The starting design was a 76-residue, three-helix minibinder that lay against a glyoxalase from Alphaproteobacteria, mostly along the target's C-terminal helical stretch.

Target sequence: MAFNEITIQPFAGLGRILLYAQDVEAVTAFYTRHFGFQISREAGDRIVEFESTGGKGPNIVLHSAGKGRKQGQTLTKLIFDCADVEAFVIEAKRNGLDFGGFYKGEGYRFVNAKDPSGTSVAISSRIFRNDILKLSYFSEQVYV

Starting binder: DRSSSTRSGRRRREAAQAARFREIAEEAIAALRRRGANREEVLSFLRSALRMVADSGNPSLSKIVEELMEEVRDWD

Modelled complex:
């Protein structure tokens, strides 16, 4: 096992993120309603697994928080990629999620919220910024 | 430079810029697909681009984005 460390870079994808929640049903509803996860739960199982939409990104695994355990305590933010953040925010508000104000960078924007356990989530267009900036540059050349 | 202000020169310049804009948008779509974007993610990108272009008030560029969106909607 260790003897192969030189020839091939080990690869393991980030497959799942586990969240603890005192109100498992509320957190489940949050992610399925607003982010479109499909869920599975086996009888007798202590977890709910959320499959990421379209097979992209890690799954979320939700486990009940034990008595006296904390929830949402990591300094971690779950960032969901979306090119049209404004459309996402409008639809989310119709479904009961009110994001905070927009933050902007060059060619992108993002918004923040918290799930019912206090875990930070965001919608961000940052991964699209280079393509947007290129299009913006050429659209401005037409007018100037 | 004055030749570029003629009606024919302006039309050619605008057509060349529109063609380049479309090429760049098509390259962006292809790059998104190589990164695994599905149809809805590509449409989301095009809606973001349409919003940006619509604010500039250029109907030719808006039409290009709308045409690309219709093409993407026809993907299987």
């Amino acid at each position: 096992m260790a003897f192969n460390e030189i020839t091939i870079q080990p690869f393991a994808g980030l497959g799942r993120i586990l969240l603890y929640a005192q109100d498992v049903e509320a957190v489940t509803a949050f992610y399925t309603r607003h982010f479109g996860f499909q869920i599975s739960r086996e009888a007798g199982d202590r977890i709910v697994e959320f499959e990421s939409t379209g097979g992209k990104g890690p799954n979320i695994v939700l486990h009940s928080a034990g008595k006296g355990r904390k929830q949402g305590q990591t300094l971690t933010k779950l960032i969901f990629d979306c090119a049209d953040v404004e459309a996402f925010v409008i639809e989310a508000k119709r479904n009961g999620l009110d994001f905070g104000g927009f933050y902007k960078g060059e060619g992108y924007r993002f918004v923040n919220a918290k799930d019912p356990s206090g875990t930070s989530v965001a919608i961000s267009s940052r991964i699209f910024r280079n393509d947007i900036l290129k299009l913006s540059y050429f659209s401005e050349q037409v007018y100037v | 430079d004055r030749s570029s202000s003629t009606r024919s020169g302006r039309r050619r310049r605008e057509a060349a810029q529109a063609a380049r804009f479309r090429e760049i948008a098509e390259e962006a779509i292809a790059a998104l697909r190589r990164r695994g974007a599905n149809r809805e993610e590509v449409l989301s990108f095009l809606r973001s681009a349409l919003r940006m272009v619509a604010d500039s008030g250029n109907p030719s560029l808006s039409k290009i984005v709308e045409e690309l969106m219709e093409e993407v909607r026809d993907w299987d």

Binder helices 1 and 2 covered the target's Phe128, Ile132, Leu135 and Phe138, while salt bridges reached its Lys56, Asp84, Glu86 and Asp131. All structures and outcomes here were computed, with none measured at the bench. Each variant was made from the best design so far, the parent, and compared with it.

## Ala28 to Thr

With Ala28 swapped to Thr, predicted binding was greatly enhanced. This helix 1 position still rested against target Asp131, and binder Met52 gained contact with target Ile132. The larger side chain may have settled the helices more snugly, though the contacts hardly explain so large an effect. This variant became the parent.

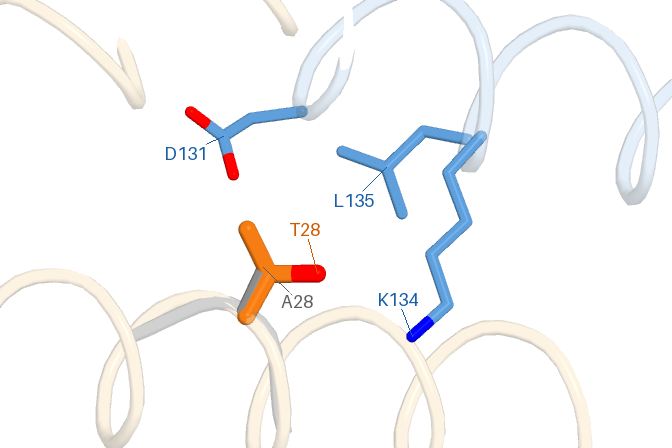
Ala28 to Thr, with the old side chain gray, the new one orange, and target Asp131, Lys134 and Leu135 blue. In every panel, a dashed line is a polar contact in that particular model; the text goes by what most predictions agree on, which may be fewer bonds.

## Leu61 to Glu

The thing to know about Leu61 to Glu is that it weakened the modelled interaction. On helix 3, packing against target Ser139 gave way to a hydrogen bond, which probably did not repay the cost of partly burying a charge. Leucine stayed.

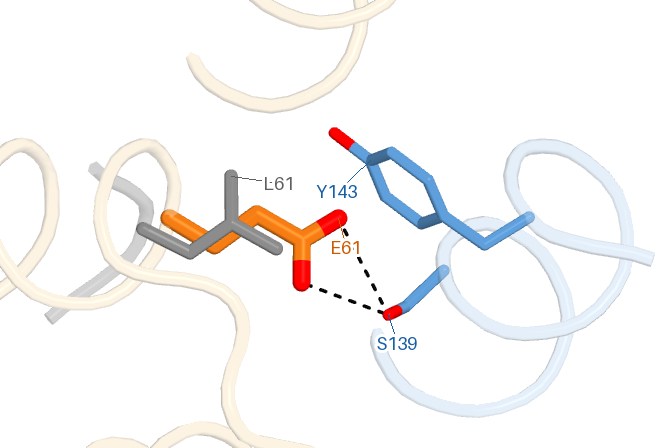
Leu61 to Glu beside target Ser139 and Tyr143.

## Arg51, Asn58 and Leu61

The takeaway for Arg51 to Asn, Asn58 to Glu and Leu61 to His: predicted binding deteriorated sharply. His61 reached target Phe138, Ser139 and Val142, but Glu58 made only glancing contact, and Asn51 lacked arginine's salt bridges to target Asp84 and Glu86. Losing that charge pairing is a plausible cause, though the swaps were not separated. None was kept.

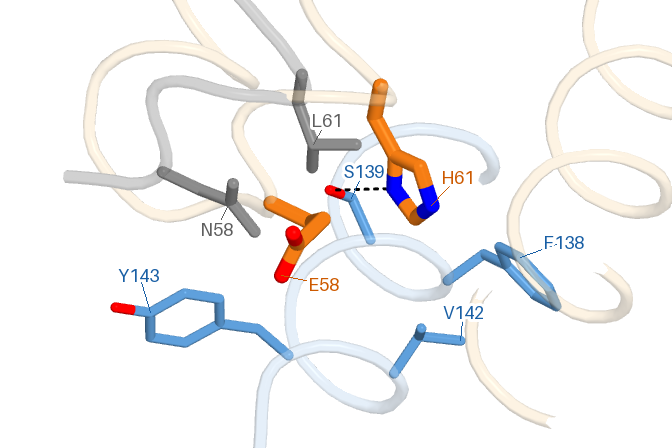
Leu61 to His and Asn58 to Glu, with target Phe138, Ser139, Val142 and Tyr143.

## Asn58 to Lys

With Asn58 changed to Lys, binding appeared enhanced in the model. In the parent, this loop residue had no stable contact; lysine, perhaps through its longer reach, hydrogen-bonded to the backbone of target Ser139. Binder Gln17 also found the backbone of target Gln141. The swap was carried forward.

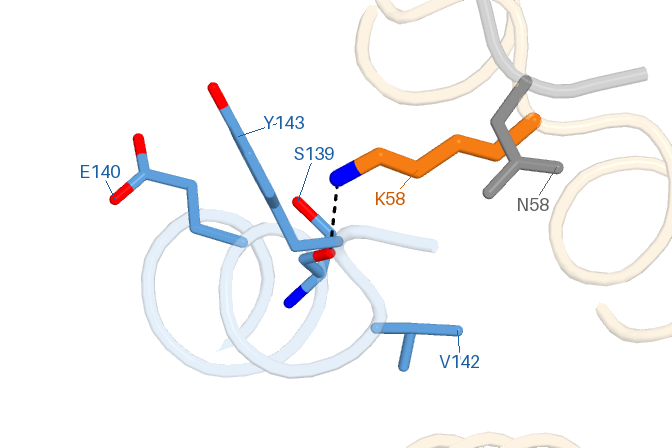
Asn58 to Lys near target Ser139, Glu140, Val142 and Tyr143.

## Met52 to Val

The point about Met52 to Val is that it weakened the predicted interaction. From helix 2, methionine had spanned target Leu135 and Ser136, whereas valine, apparently too short, reached only Ser136. The parent stood.

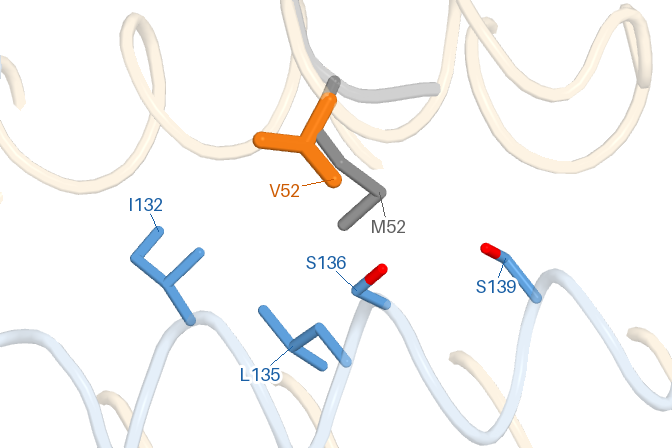
Met52 to Val with target Ile132, Leu135, Ser136 and Ser139.

## Phe21 to Asn

For Phe21 to Asn, the upshot was that computed binding deteriorated badly. The helix 1 ring had lain across target Leu135, Phe138 and Ser139, and without it the binder could not be placed reliably. A small polar amide presumably suited this largely hydrophobic patch poorly, and the swap was dropped.

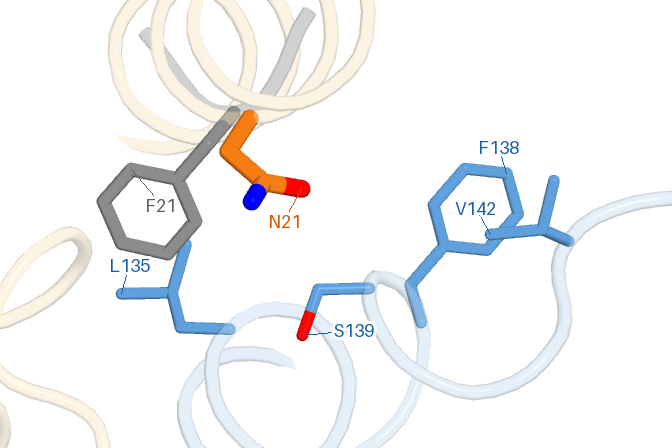
Phe21 to Asn with target Leu135, Phe138, Ser139 and Val142.

## Arg20, Ser48 and Ser56

In the presence of Arg20 to Leu, Ser48 to Val and Ser56 to Lys, predicted binding was enhanced. Leu20 kept the contact with target Phe138. On helix 2, Val48 nestled against target Ala83, Asp84 and Ile132, which serine had only grazed. The binder's new Lys56 hydrogen-bonded to target Ser136 and Ser139 and paired with Glu140. Both fuller packing and complementary charge may have helped, and all three swaps entered the parent.

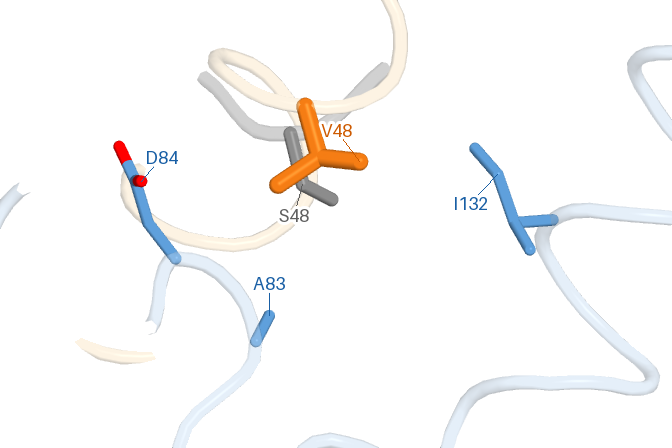
Ser48 to Val beside target Ala83, Asp84 and Ile132.

## Ala16 to Arg

What matters about Ala16 to Arg is that it left the modelled interaction essentially alone. Neither side chain engaged the target consistently from this spot on helix 1, which likely explains the indifference. Alanine remained.

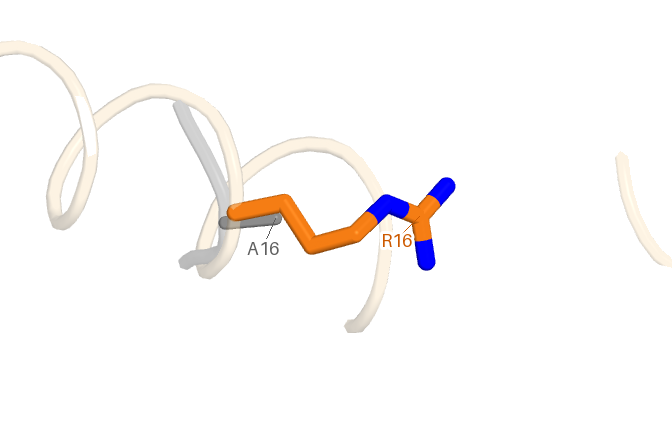
Ala16 to Arg, with no target residue close enough to draw.

## Gln17, Ile24 and Ala37

The takeaway for Gln17 to Tyr, Ile24 to Asp and Ala37 to Tyr: predicted binding deteriorated. Tyr37 added packing from the loop onto target Lys56 and Phe128, but Tyr17 lost the hydrogen bond to the backbone of target Gln141. Asp24 still met target Lys134 and Phe138, now putting a charge against the ring. Either of those last two changes could have outweighed the gain, and the set was discarded.

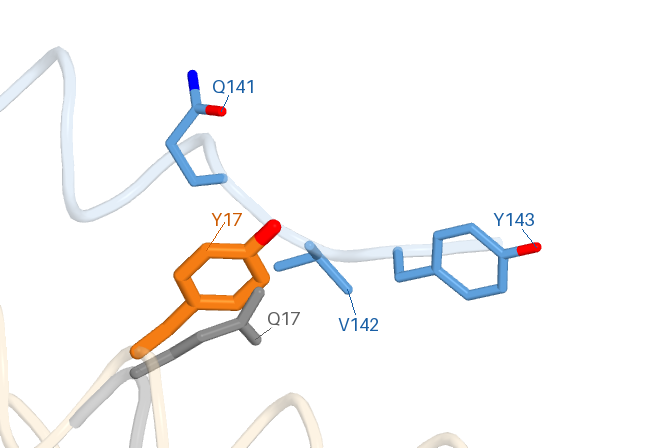
Gln17 to Tyr near target Gln141, Val142 and Tyr143.

## Arg35, Asn38 and Met52

With Arg35 to Ala, Asn38 to Trp and Met52 to Gln, modelled binding was greatly diminished. Ala35 gave up the salt bridge to target Asp131 and a hydrogen bond to the Ile127 backbone, while Gln52 lost target Leu135. Trp38 found target Thr53 and Gly54, seemingly too little compensation. The parent was unchanged.

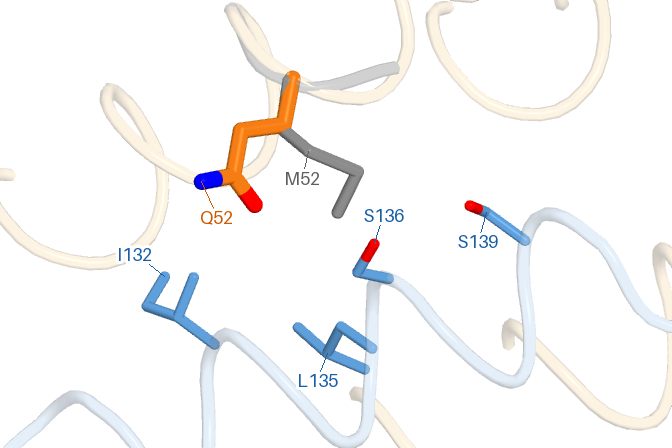
Met52 to Gln with target Ile132, Leu135, Ser136 and Ser139.

## Phe21, Ile24 and Leu32

The thing to know about Phe21 to Leu, Ile24 to Leu and Leu32 to Glu is that together they severely weakened the predicted interaction. No dependable placement emerged, so the new contacts are unknown. Removing the ring while introducing a charge where Leu32 had met target Phe128 may have spoiled helix 1's hydrophobic face. All were dropped.

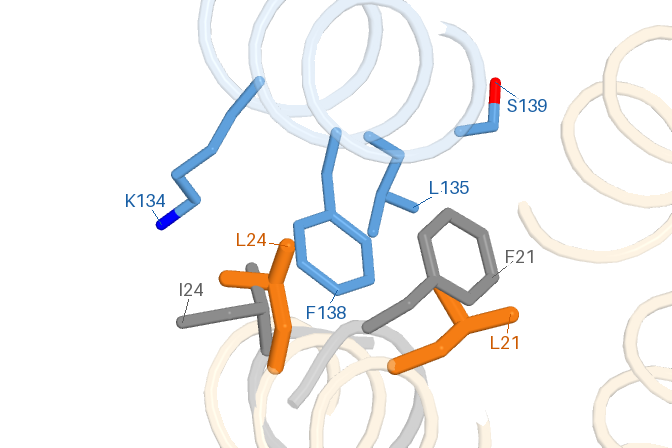
Ile24 to Leu and Phe21 to Leu, with target Lys134, Leu135, Phe138 and Ser139.

## Phe45, Ala49 and Leu61

For Phe45 to Val, Ala49 to Val and Leu61 to Glu, the result was a steep fall in computed binding. Phe45 had reached from helix 2 to target Phe128, Asp131, Ile132 and Leu135; of these, valine kept only Phe128. Val49 leaned on target Ile132 and Leu135, and Glu61 again hydrogen-bonded to target Ser139. The missing ring probably mattered, but Glu61 had already been unfavorable alone. The parent stood.

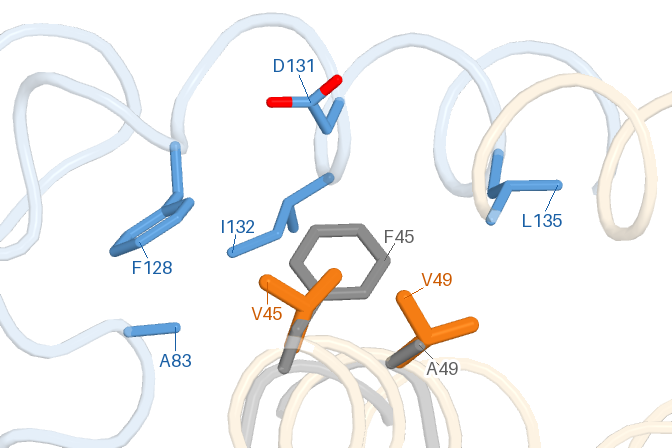
Phe45 to Val and Ala49 to Val, with target Ala83, Phe128, Asp131, Ile132 and Leu135.

## Glu14, Phe21 and Pro59

In the presence of Glu14 to Gln, Phe21 to Ser and Pro59 to Arg, predicted binding was much diminished. In the parent, Glu14 had contacted target Val144 and Pro59 had brushed it; this variant's position on the target was uncertain. The resemblance to Asn21 suggests the lost ring as a cause, without clearing the other swaps. None was retained.

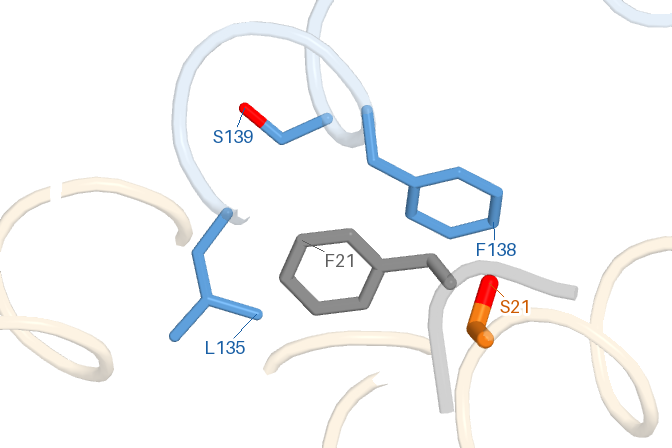
Phe21 to Ser with target Leu135, Phe138 and Ser139.

## Leu32, Ala37 and Val48

The point about Leu32 to Pro, Ala37 to Asp and Val48 to Ile is that they greatly weakened the modelled interaction. There was no trustworthy arrangement to inspect. Proline could have distorted helix 1 where it met target Phe128, though its share of the loss is unknown. The variant was set aside.

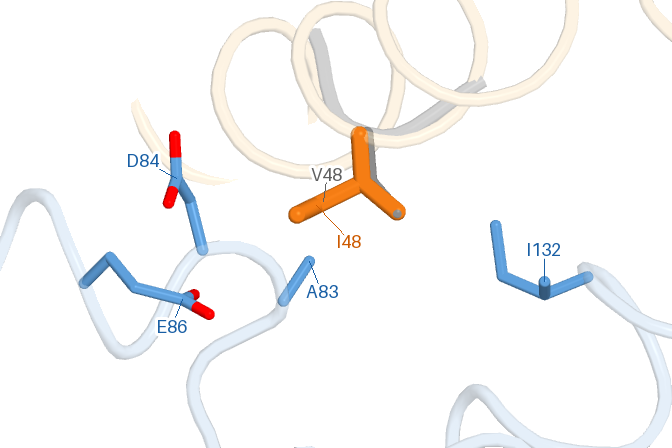
Val48 to Ile with target Ala83, Asp84, Glu86 and Ile132.

## Ala49 to Val

The takeaway for Ala49 to Val alone: predicted binding held about steady. Valine sat more firmly on target Leu135, but binder Arg35 and Lys58 lost hydrogen bonds to the target backbone, perhaps cancelling the benefit. That points toward Val45 and Glu61 as the trouble in the earlier combination. Alanine stayed.

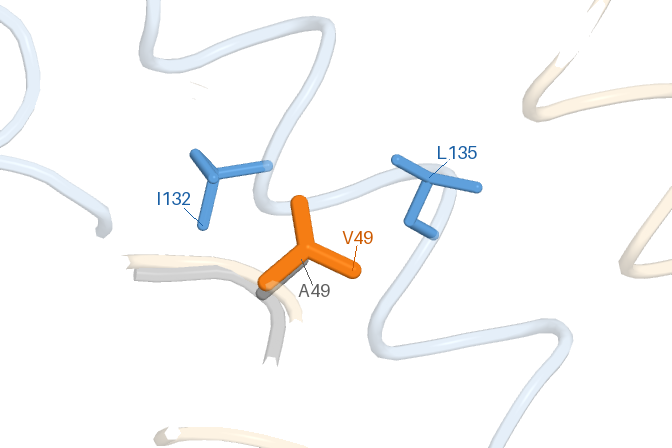
Ala49 to Val beside target Ile132 and Leu135.

## Phe21 to Leu

With only Phe21 swapped to Leu, binding appeared diminished in the model. Leucine held target Phe138 but lost Leu135 and Ser139. It fared better than asparagine had, suggesting that hydrophobicity did part of the job and the ring's breadth the rest. Phenylalanine was kept.

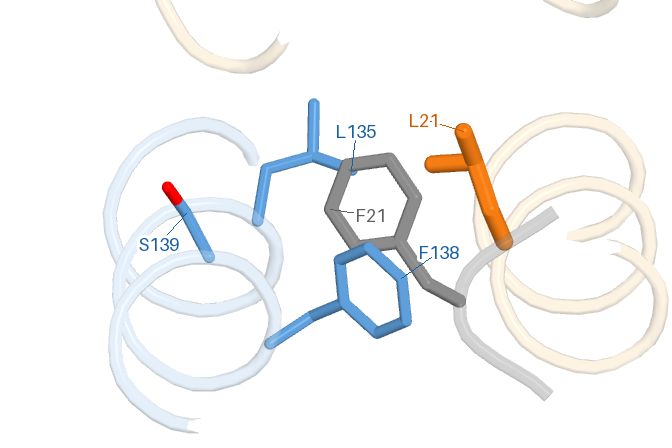
Phe21 to Leu with target Leu135, Phe138 and Ser139.

## Ser44 to Asp

The thing to know about Ser44 to Asp is that it left the predicted interaction much as it was. This helix 2 serine had hydrogen-bonded to the backbone of target Asp84. Aspartate added packing and a bond to the target's Ala83 backbone, but repulsion from the Asp84 side chain may have offset them. It was not adopted.

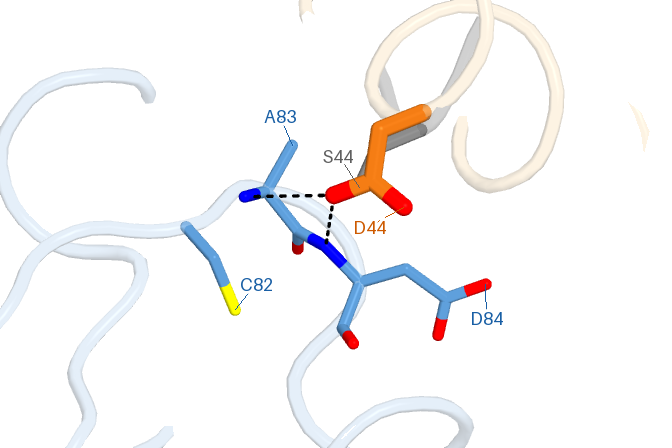
Ser44 to Asp near target Cys82, Ala83 and Asp84.

## What this target wants

The best design combined Ala28 to Thr, Asn58 to Lys, Arg20 to Leu, Ser48 to Val and Ser56 to Lys. It was predicted to bind far better than the start, with a confidently modelled interface.

Final binder: DRSSSTRSGRRRREAAQAALFREIAEETIAALRRRGANREEVLSFLRVALRMVADKGKPSLSKIVEELMEEVRDWD

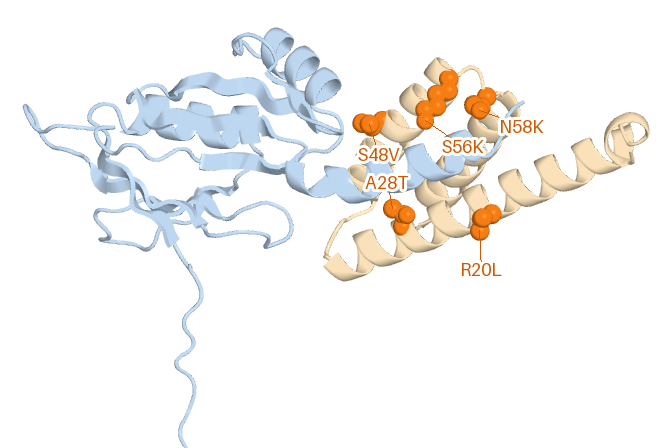
The final complex, with the target pale blue, the binder pale orange and side chains that differ from the start as orange spheres.

The predictions favor a broad hydrophobic face over target Phe128, Ile132, Leu135 and Phe138. On the binder, single swaps support an aromatic ring at 21, a long nonpolar side chain at 52, threonine over alanine at 28 and leucine over glutamate at 61. Leu20, Ile24, Leu32, Phe45 and Val48 fit the same picture, though their evidence comes only from combined swaps.

Around that face, the predictions favor long, positively charged side chains. Binder Lys58, reaching the target backbone, was the only one tested alone; binder Arg35, Arg51 and Lys56 paired with target Asp131, Asp84/Glu86 and Glu140, respectively. They argue against shrinking the central side chains or making them polar and, less directly, against removing those salt bridges or putting proline in helix 1. Extra contacts at 44 or 49 brought no clear predicted gain.